A phenylalanine on one strand of the target, flanked by a valine, a proline and an arginine, gave this site its character: a nonpolar patch with a positive charge at its edge. The target was dihydrodipicolinate reductase from Alphaproteobacteria, possibly a single domain of it, and the binder was a helical miniprotein of 80 residues. All structures and binding outcomes described here were computed, and none came from an experiment.

Target sequence: MAYGAATVSLLAACLFATGPFSASAAAADPMAPKDIQATFFDGRSFTATTPSGVSFRIVFEADGTVRREPTTAKAGAKGEGTWTLGPDGFCTTWKGAKANCFTVTKAGPNAWSVMKGPELKATWTK

Starting binder: MLTEEERRKREMRRLIRRAERYLRNPRRYGVTEEEKEDLRFWIRIGRKAIELEDWEAYDFAKAYLEAMDKRLEERRRRRQ

Folding the sequences together gives this model.
Amino acid sequence: MAYGAATVSLLAACLFATGPFSASAAAADPMAPKDIQATFFDGRSFTATTPSGVSFRIVFEADGTVRREPTTAKAGAKGEGTWTLGPDGFCTTWKGAKANCFTVTKAGPNAWSVMKGPELKATWTK
Amino acid sequence: MLTEEERRKREMRRLIRRAERYLRNPRRYGVTEEEKEDLRFWIRIGRKAIELEDWEAYDFAKAYLEAMDKRLEERRRRRQ
């Protein structure tokens, strides 16, 4: 009994589709840590906005200090901490918190994405 | 056993429920019109923060809602 001809064509199609492009879609290249420092860590303030829509002013001083003040929050949300450069970006340590490290990628003419792995953590604008 | 993230989400939901109580009973707690507007804003942010796992916005909302909860409960107690 010869019933196998139709089933063979289905299996062959699936097998040849298993090797699509091994290259991941290239993400935008992260800024080198020195470029992050030169662009943002000069004591001038800029705006950071979280994915939920909280905006704050942030200042990174050349001496390794950082502070933030919410622009959409009321009372008591100010923060102070320190920053360092890492191999792939920068880290912040807010008072009372653990160090947290990020990469920065350009997202537009005046916009940068602050990333932790694949996750957007803030948008910086100047 | 809850993960840290699940524990944080439950805490925010609890804070939001308490904040909503103040909005439903503003005369009882002496909530001003400005405080109502601020509560509505931070409730919205708190909900979005746990949905999007936006932990920075979470921290801002938590700080505000905790401070307001304490302020309004103290205000009610003094009116007794």
């Amino acid at each position: 009994m010869a019933y196998g001809a139709a089933t063979v064509s289905l299996l062959a199609a699936c097998l040849f589709a298993t090797g699509p492009f091994s290259a991941s879609a290239a993400a935008a290249d992260p800024m080198a840590p020195k470029d992050i420092q030169a662009t943002f860590f000069d004591g001038r303030s800029f705006t950071a906005t979280t994915p939920s829509g909280v905006s704050f002013r942030i200042v990174f001083e050349a001496d390794g200090t950082v502070r933030r003040e919410p622009t959409t929050a009321k009372a008591g949300a100010k923060g102070e901490g320190t920053w360092t450069l890492g191999p792939d970006g920068f880290c912040t340590t807010w008072k009372g918190a653990k160090a947290n490290c990020f990469t920065v990628t350009k997202a537009g003419p005046n916009a940068w994405s602050v990333m932790k792995g694949p996750e957007l953590k803030a948008t910086w604008t100047k | 056993m809850l993960t840290e993230e699940e524990r944080r989400k439950r805490e925010m939901r609890r804070l939001i429920r308490r904040a909503e109580r103040y909005l439903r009973n503003p005369r009882r707690y002496g909530v001003t019109e400005e405080e109502k507007e601020d509560l509505r804003f931070w409730i919205r942010i708190g909900r979005k923060a746990i949905e999007l796992e936006d932990w920075e916005a979470y921290d801002f909302a938590k700080a505000y809602l905790e401070a307001m909860d304490k302020r309004l409960e103290e205000r009610r107690r003094r009116r007794q």

At the start, the binder's second helix laid F41, W42 and I45 against target T72, A73 and V54. Binder loop residue D54 hydrogen-bonded to target T50 and S52, while F60, on the third helix, rested on target V54, F56, R68 and P70. Each step made replacements in the parent sequence, the best binder so far, and was compared with it.

The first step, R to Y at position 21, W to Y at position 42 and Y to F at position 64, was predicted to be damaging. No reliable complex emerged. Only W42 had made substantial contact, so shrinking its ring is a plausible but unproven cause.

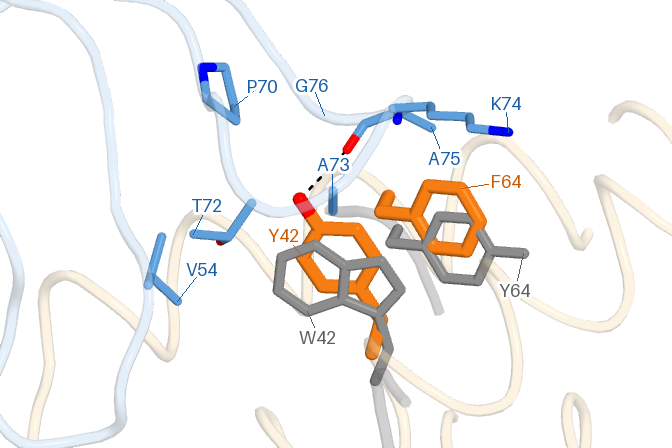
W to Y at position 42 and Y to F at position 64 near target V54, A73 and K74, with old side chains gray, new ones orange and target residues blue. Throughout, dashed lines are the polar contacts of just the one model drawn; some don't hold up in repeat predictions, and the text doesn't count them.

Replacing E with K at position 34, W with V at position 42 and F with V at position 60 was predicted to be tolerated. Neither K34 nor V42 held a contact, while V60 kept target V54, F56 and P70 but lost R68. The contacts did not explain why losing two rings cost so little. The parent sequence stayed.

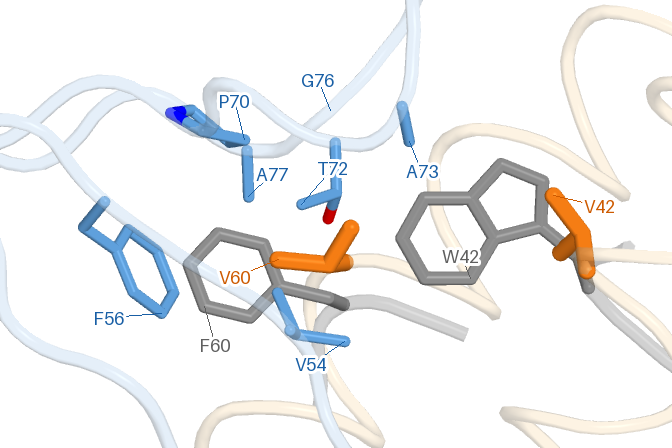
F to V at position 60 and W to V at position 42, with target V54, F56, P70 and A73.

Predicted affinity fell with F to Y at position 41, I to L at position 45 and Y to W at position 64. F41 had lain against target T72 and I45 against V54. Although chemically conservative, the replacements together left the binder without a dependable placement.

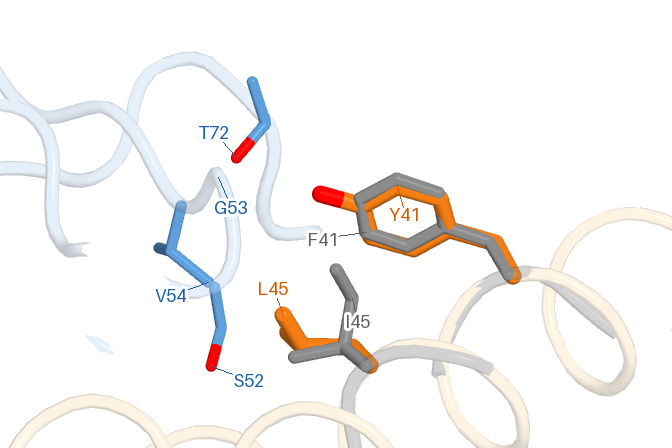
F to Y at position 41 and I to L at position 45, overlaid on the earlier pose near target V54 and T72.

D to P at position 38, E to I at position 53 and Y to I at position 64 were together predicted to be very damaging. The binding mode became uncertain. Proline removed the charge that had paired with target K74 and may have distorted the second helix, though it was not tested alone.

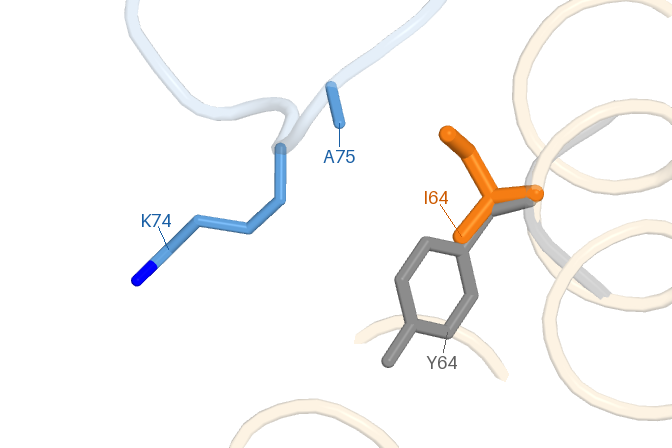
Y to I at position 64, overlaid on the earlier pose beside target K74 and A75.

With L to A at position 52, E to A at position 56 and A to S at position 57, predicted affinity rose sharply. Binder S57 traded alanine's contact with target V54 for a hydrogen bond to T50, against which binder D54 now also packed. A56 gave up the salt bridge to target R68, and binder D59 took it over, while A52 lost target P51. A closer polar fit around T50 may have helped. This became the parent sequence.

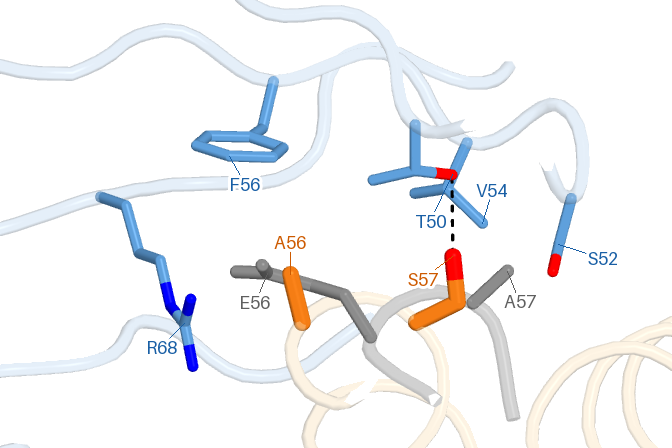
E to A at position 56 and A to S at position 57, with target T50, S52, V54 and R68.

A to L at position 52 was predicted to be advantageous. Leucine recovered the nonpolar contact with target P51, and binder W42 settled against target A73. The preceding gain therefore probably came from positions 56 and 57. L52 joined A56 and S57 in the new parent sequence.

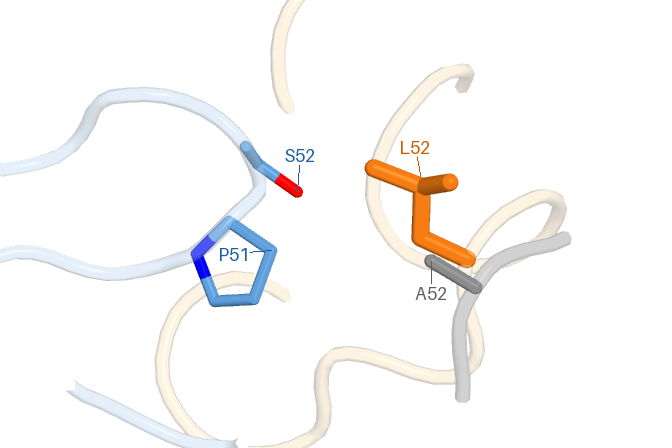
A to L at position 52, beside target P51 and S52.

The variant with W to E at position 42, D to N at position 54 and F to Q at position 60 was expected to be a much weaker binder. It had no trustworthy pose. Both rings covering target V54 had become polar and the loop had lost a charge, so the causes could not be separated.

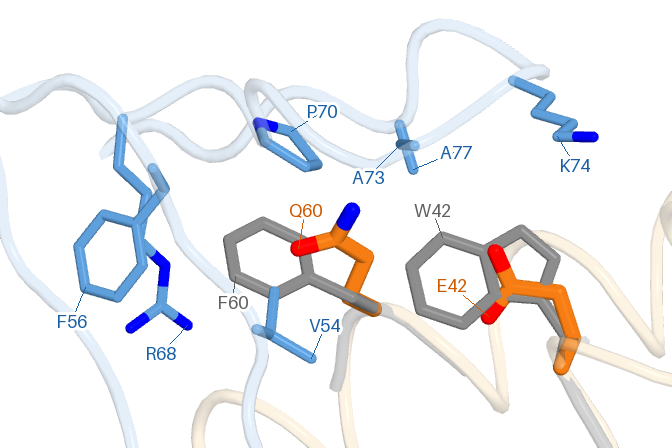
F to Q at position 60 and W to E at position 42, overlaid on the earlier pose near target V54, F56 and A73.

F to M at position 41, E to N at position 53 and F to N at position 60 lowered predicted affinity. M41 still lay on target T72, but N53 lost the backbone hydrogen bond to target K121. N60 bonded to the backbone of G76 and kept only F56 of the patch, and binder D59 parted from target R68. The new bond apparently did not offset these losses.

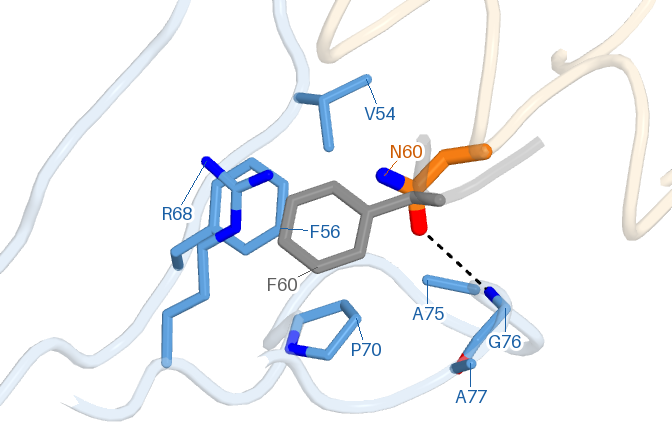
F to N at position 60, with target V54, F56, P70 and G76.

S to W at position 57 was predicted to be highly damaging. The hydroxyl that bonded to target T50 was gone, and the complex could not be modelled reliably. Alanine and serine had both fitted here, suggesting too little room for tryptophan.

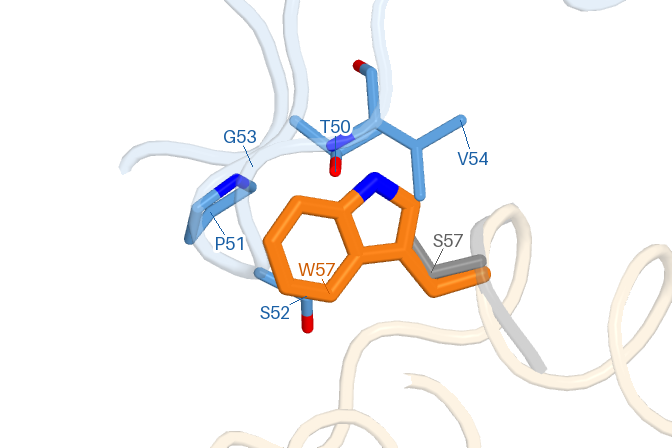
S to W at position 57, overlaid on the earlier pose near target T50, S52 and V54.

Predicted affinity dropped with Y to M at position 64. Tyrosine had rested on target A75, which methionine only grazed. The broad ring probably covered this small loop residue better than a flexible chain could.

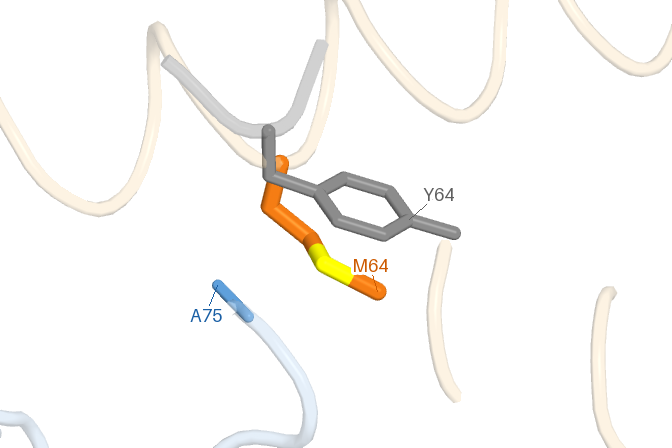
Y to M at position 64, beside target A75.

F to L at position 60 was expected to give a far weaker binder. Leucine kept target F56 but lost V54, R68 and P70, and binder E53 lost its backbone bond to target K121. Nonpolar character alone seemed insufficient. Reach across the patch may matter, since the tolerated valine had retained V54 and P70, albeit in a different background.

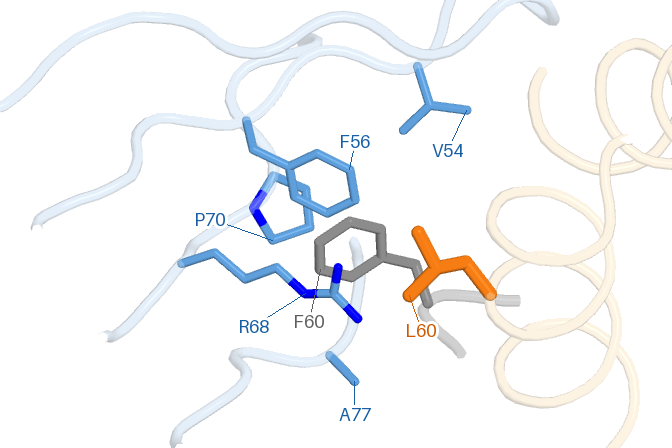
F to L at position 60, with target V54, F56, R68 and P70.

K to H at position 48, L to D at position 52 and F to R at position 60 were predicted to be severely damaging. No convincing arrangement was found. The old side chains had met target S52, P51 and the nonpolar patch, respectively, and charges at the latter two spots may have been costly to bury.

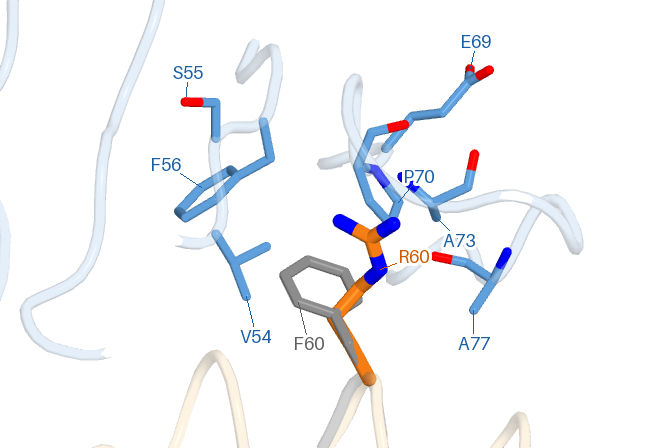
F to R at position 60, overlaid on the earlier pose near target V54, F56 and P70.

Predicted affinity fell steeply with F to Y at position 41, D to N at position 54 and A to V at position 63. The pose was again uncertain. Asparagine swaps one acceptor oxygen for a donor, which could upset the bonds to target T50 and S52, but the changes beside T72 and A77 may also have contributed.

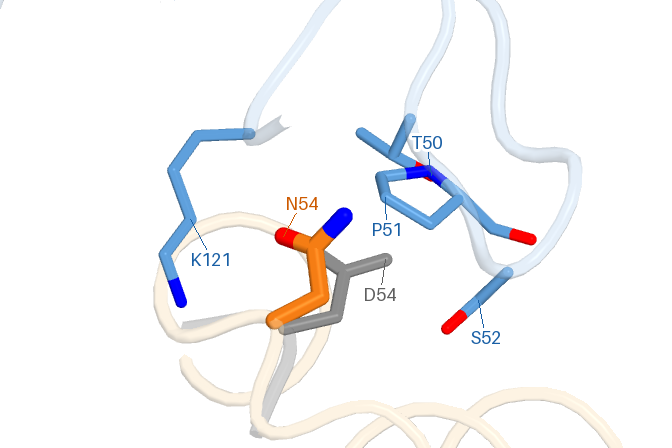
D to N at position 54, overlaid on the earlier pose near target T50, P51 and S52.

E to D at position 4, E to D at position 37 and D to L at position 54 were expected to make a much weaker binder. The model could not place it with confidence. Neither glutamate had steadily touched the target, so suspicion fell on leucine, whose side chain cannot hydrogen-bond to target T50 or S52.

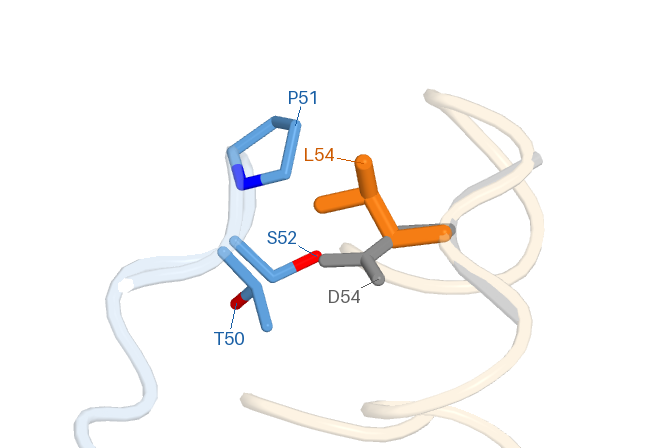
D to L at position 54, overlaid on the earlier pose near target T50, P51 and S52.

A to E at position 56 was predicted to be strongly damaging. Where alanine had made only glancing contact, glutamate packed on target T50 and F56 and regained the salt bridge to R68. However, binder D54 no longer packed on T50, and binder E53 lost its bond to K121. The longer side chain may have shifted the loop, at a cost exceeding the value of the salt bridge.

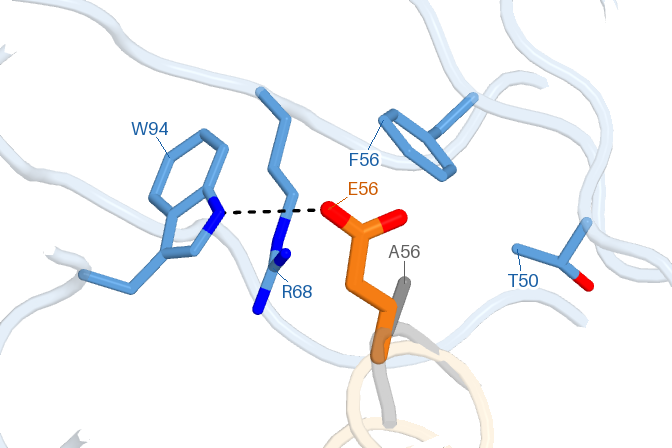
A to E at position 56, with target T50, F56 and R68.

With E to M at position 37, F to D at position 41 and F to E at position 60, predicted affinity fell a long way. M37 remained out of contact, D41 lost target T72, and binder W42 left A73. E60 covered much of the patch and bonded to the backbone of target A77, but burying its charge may have outweighed those contacts.

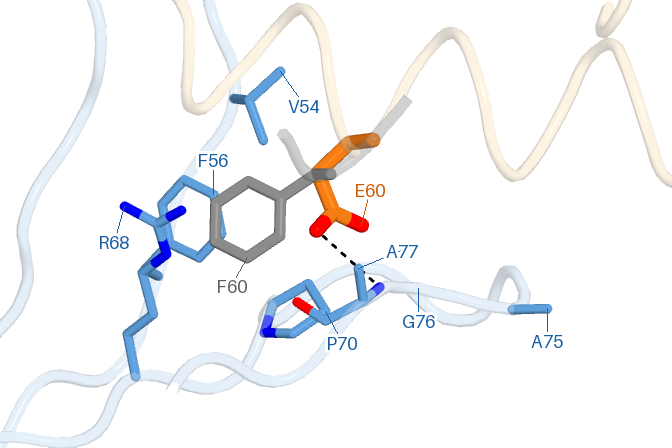
F to E at position 60, with target V54, F56, P70 and A77.

W to D at position 42 was predicted to be damaging. Aspartate paired with target K74 instead of covering V54 and A73. Binder Y64 gained a backbone bond to K74, but F60 slipped off target F56 and R68. Since V42 had been tolerated in another background, this shift may have mattered more than losing the ring itself.

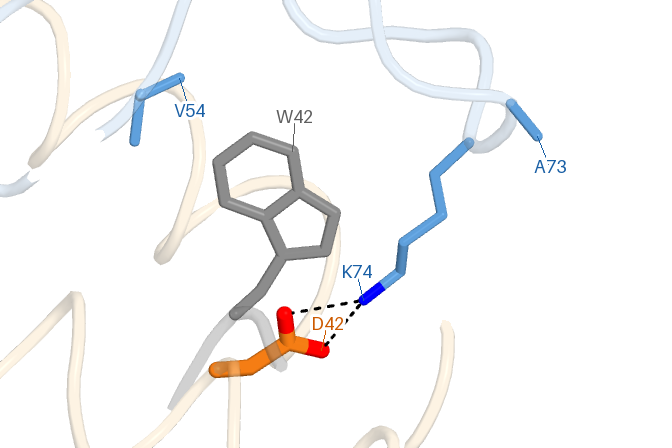
W to D at position 42, with target V54, A73 and K74.

The best design was the parent sequence from step six. It differed from the start only by E to A at position 56 and A to S at position 57, and was expected to be a much stronger binder, with a confidently modelled interface.

Final binder: MLTEEERRKREMRRLIRRAERYLRNPRRYGVTEEEKEDLRFWIRIGRKAIELEDWASYDFAKAYLEAMDKRLEERRRRRQ

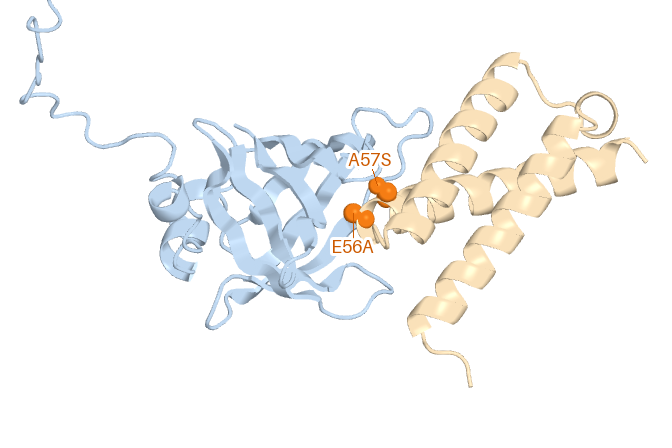
The final complex, with the target pale blue, the binder pale orange and side chains that differ from the start as orange spheres.

For this target, the predictions favored a polar anchor beside a nonpolar contact surface. At the anchor, they favored aspartate at binder position 54 and a small residue, preferably serine, at 57, bonding around target T50 and S52. Alanine at 56 was preferred, with binder D59 supplying the partner for target R68. The nonpolar surface was best served by phenylalanine at 60 across target V54, F56 and P70, leucine at 52 on P51, tyrosine at 64 on A75 and tryptophan at 42 on V54 and A73. Binder F41 and I45 completed it, though neither was tested alone. The predictions argued against bulk at 57, glutamate at 56, leucine or polar residues at 60, and trading nonpolar coverage for an extra salt bridge or hydrogen bond.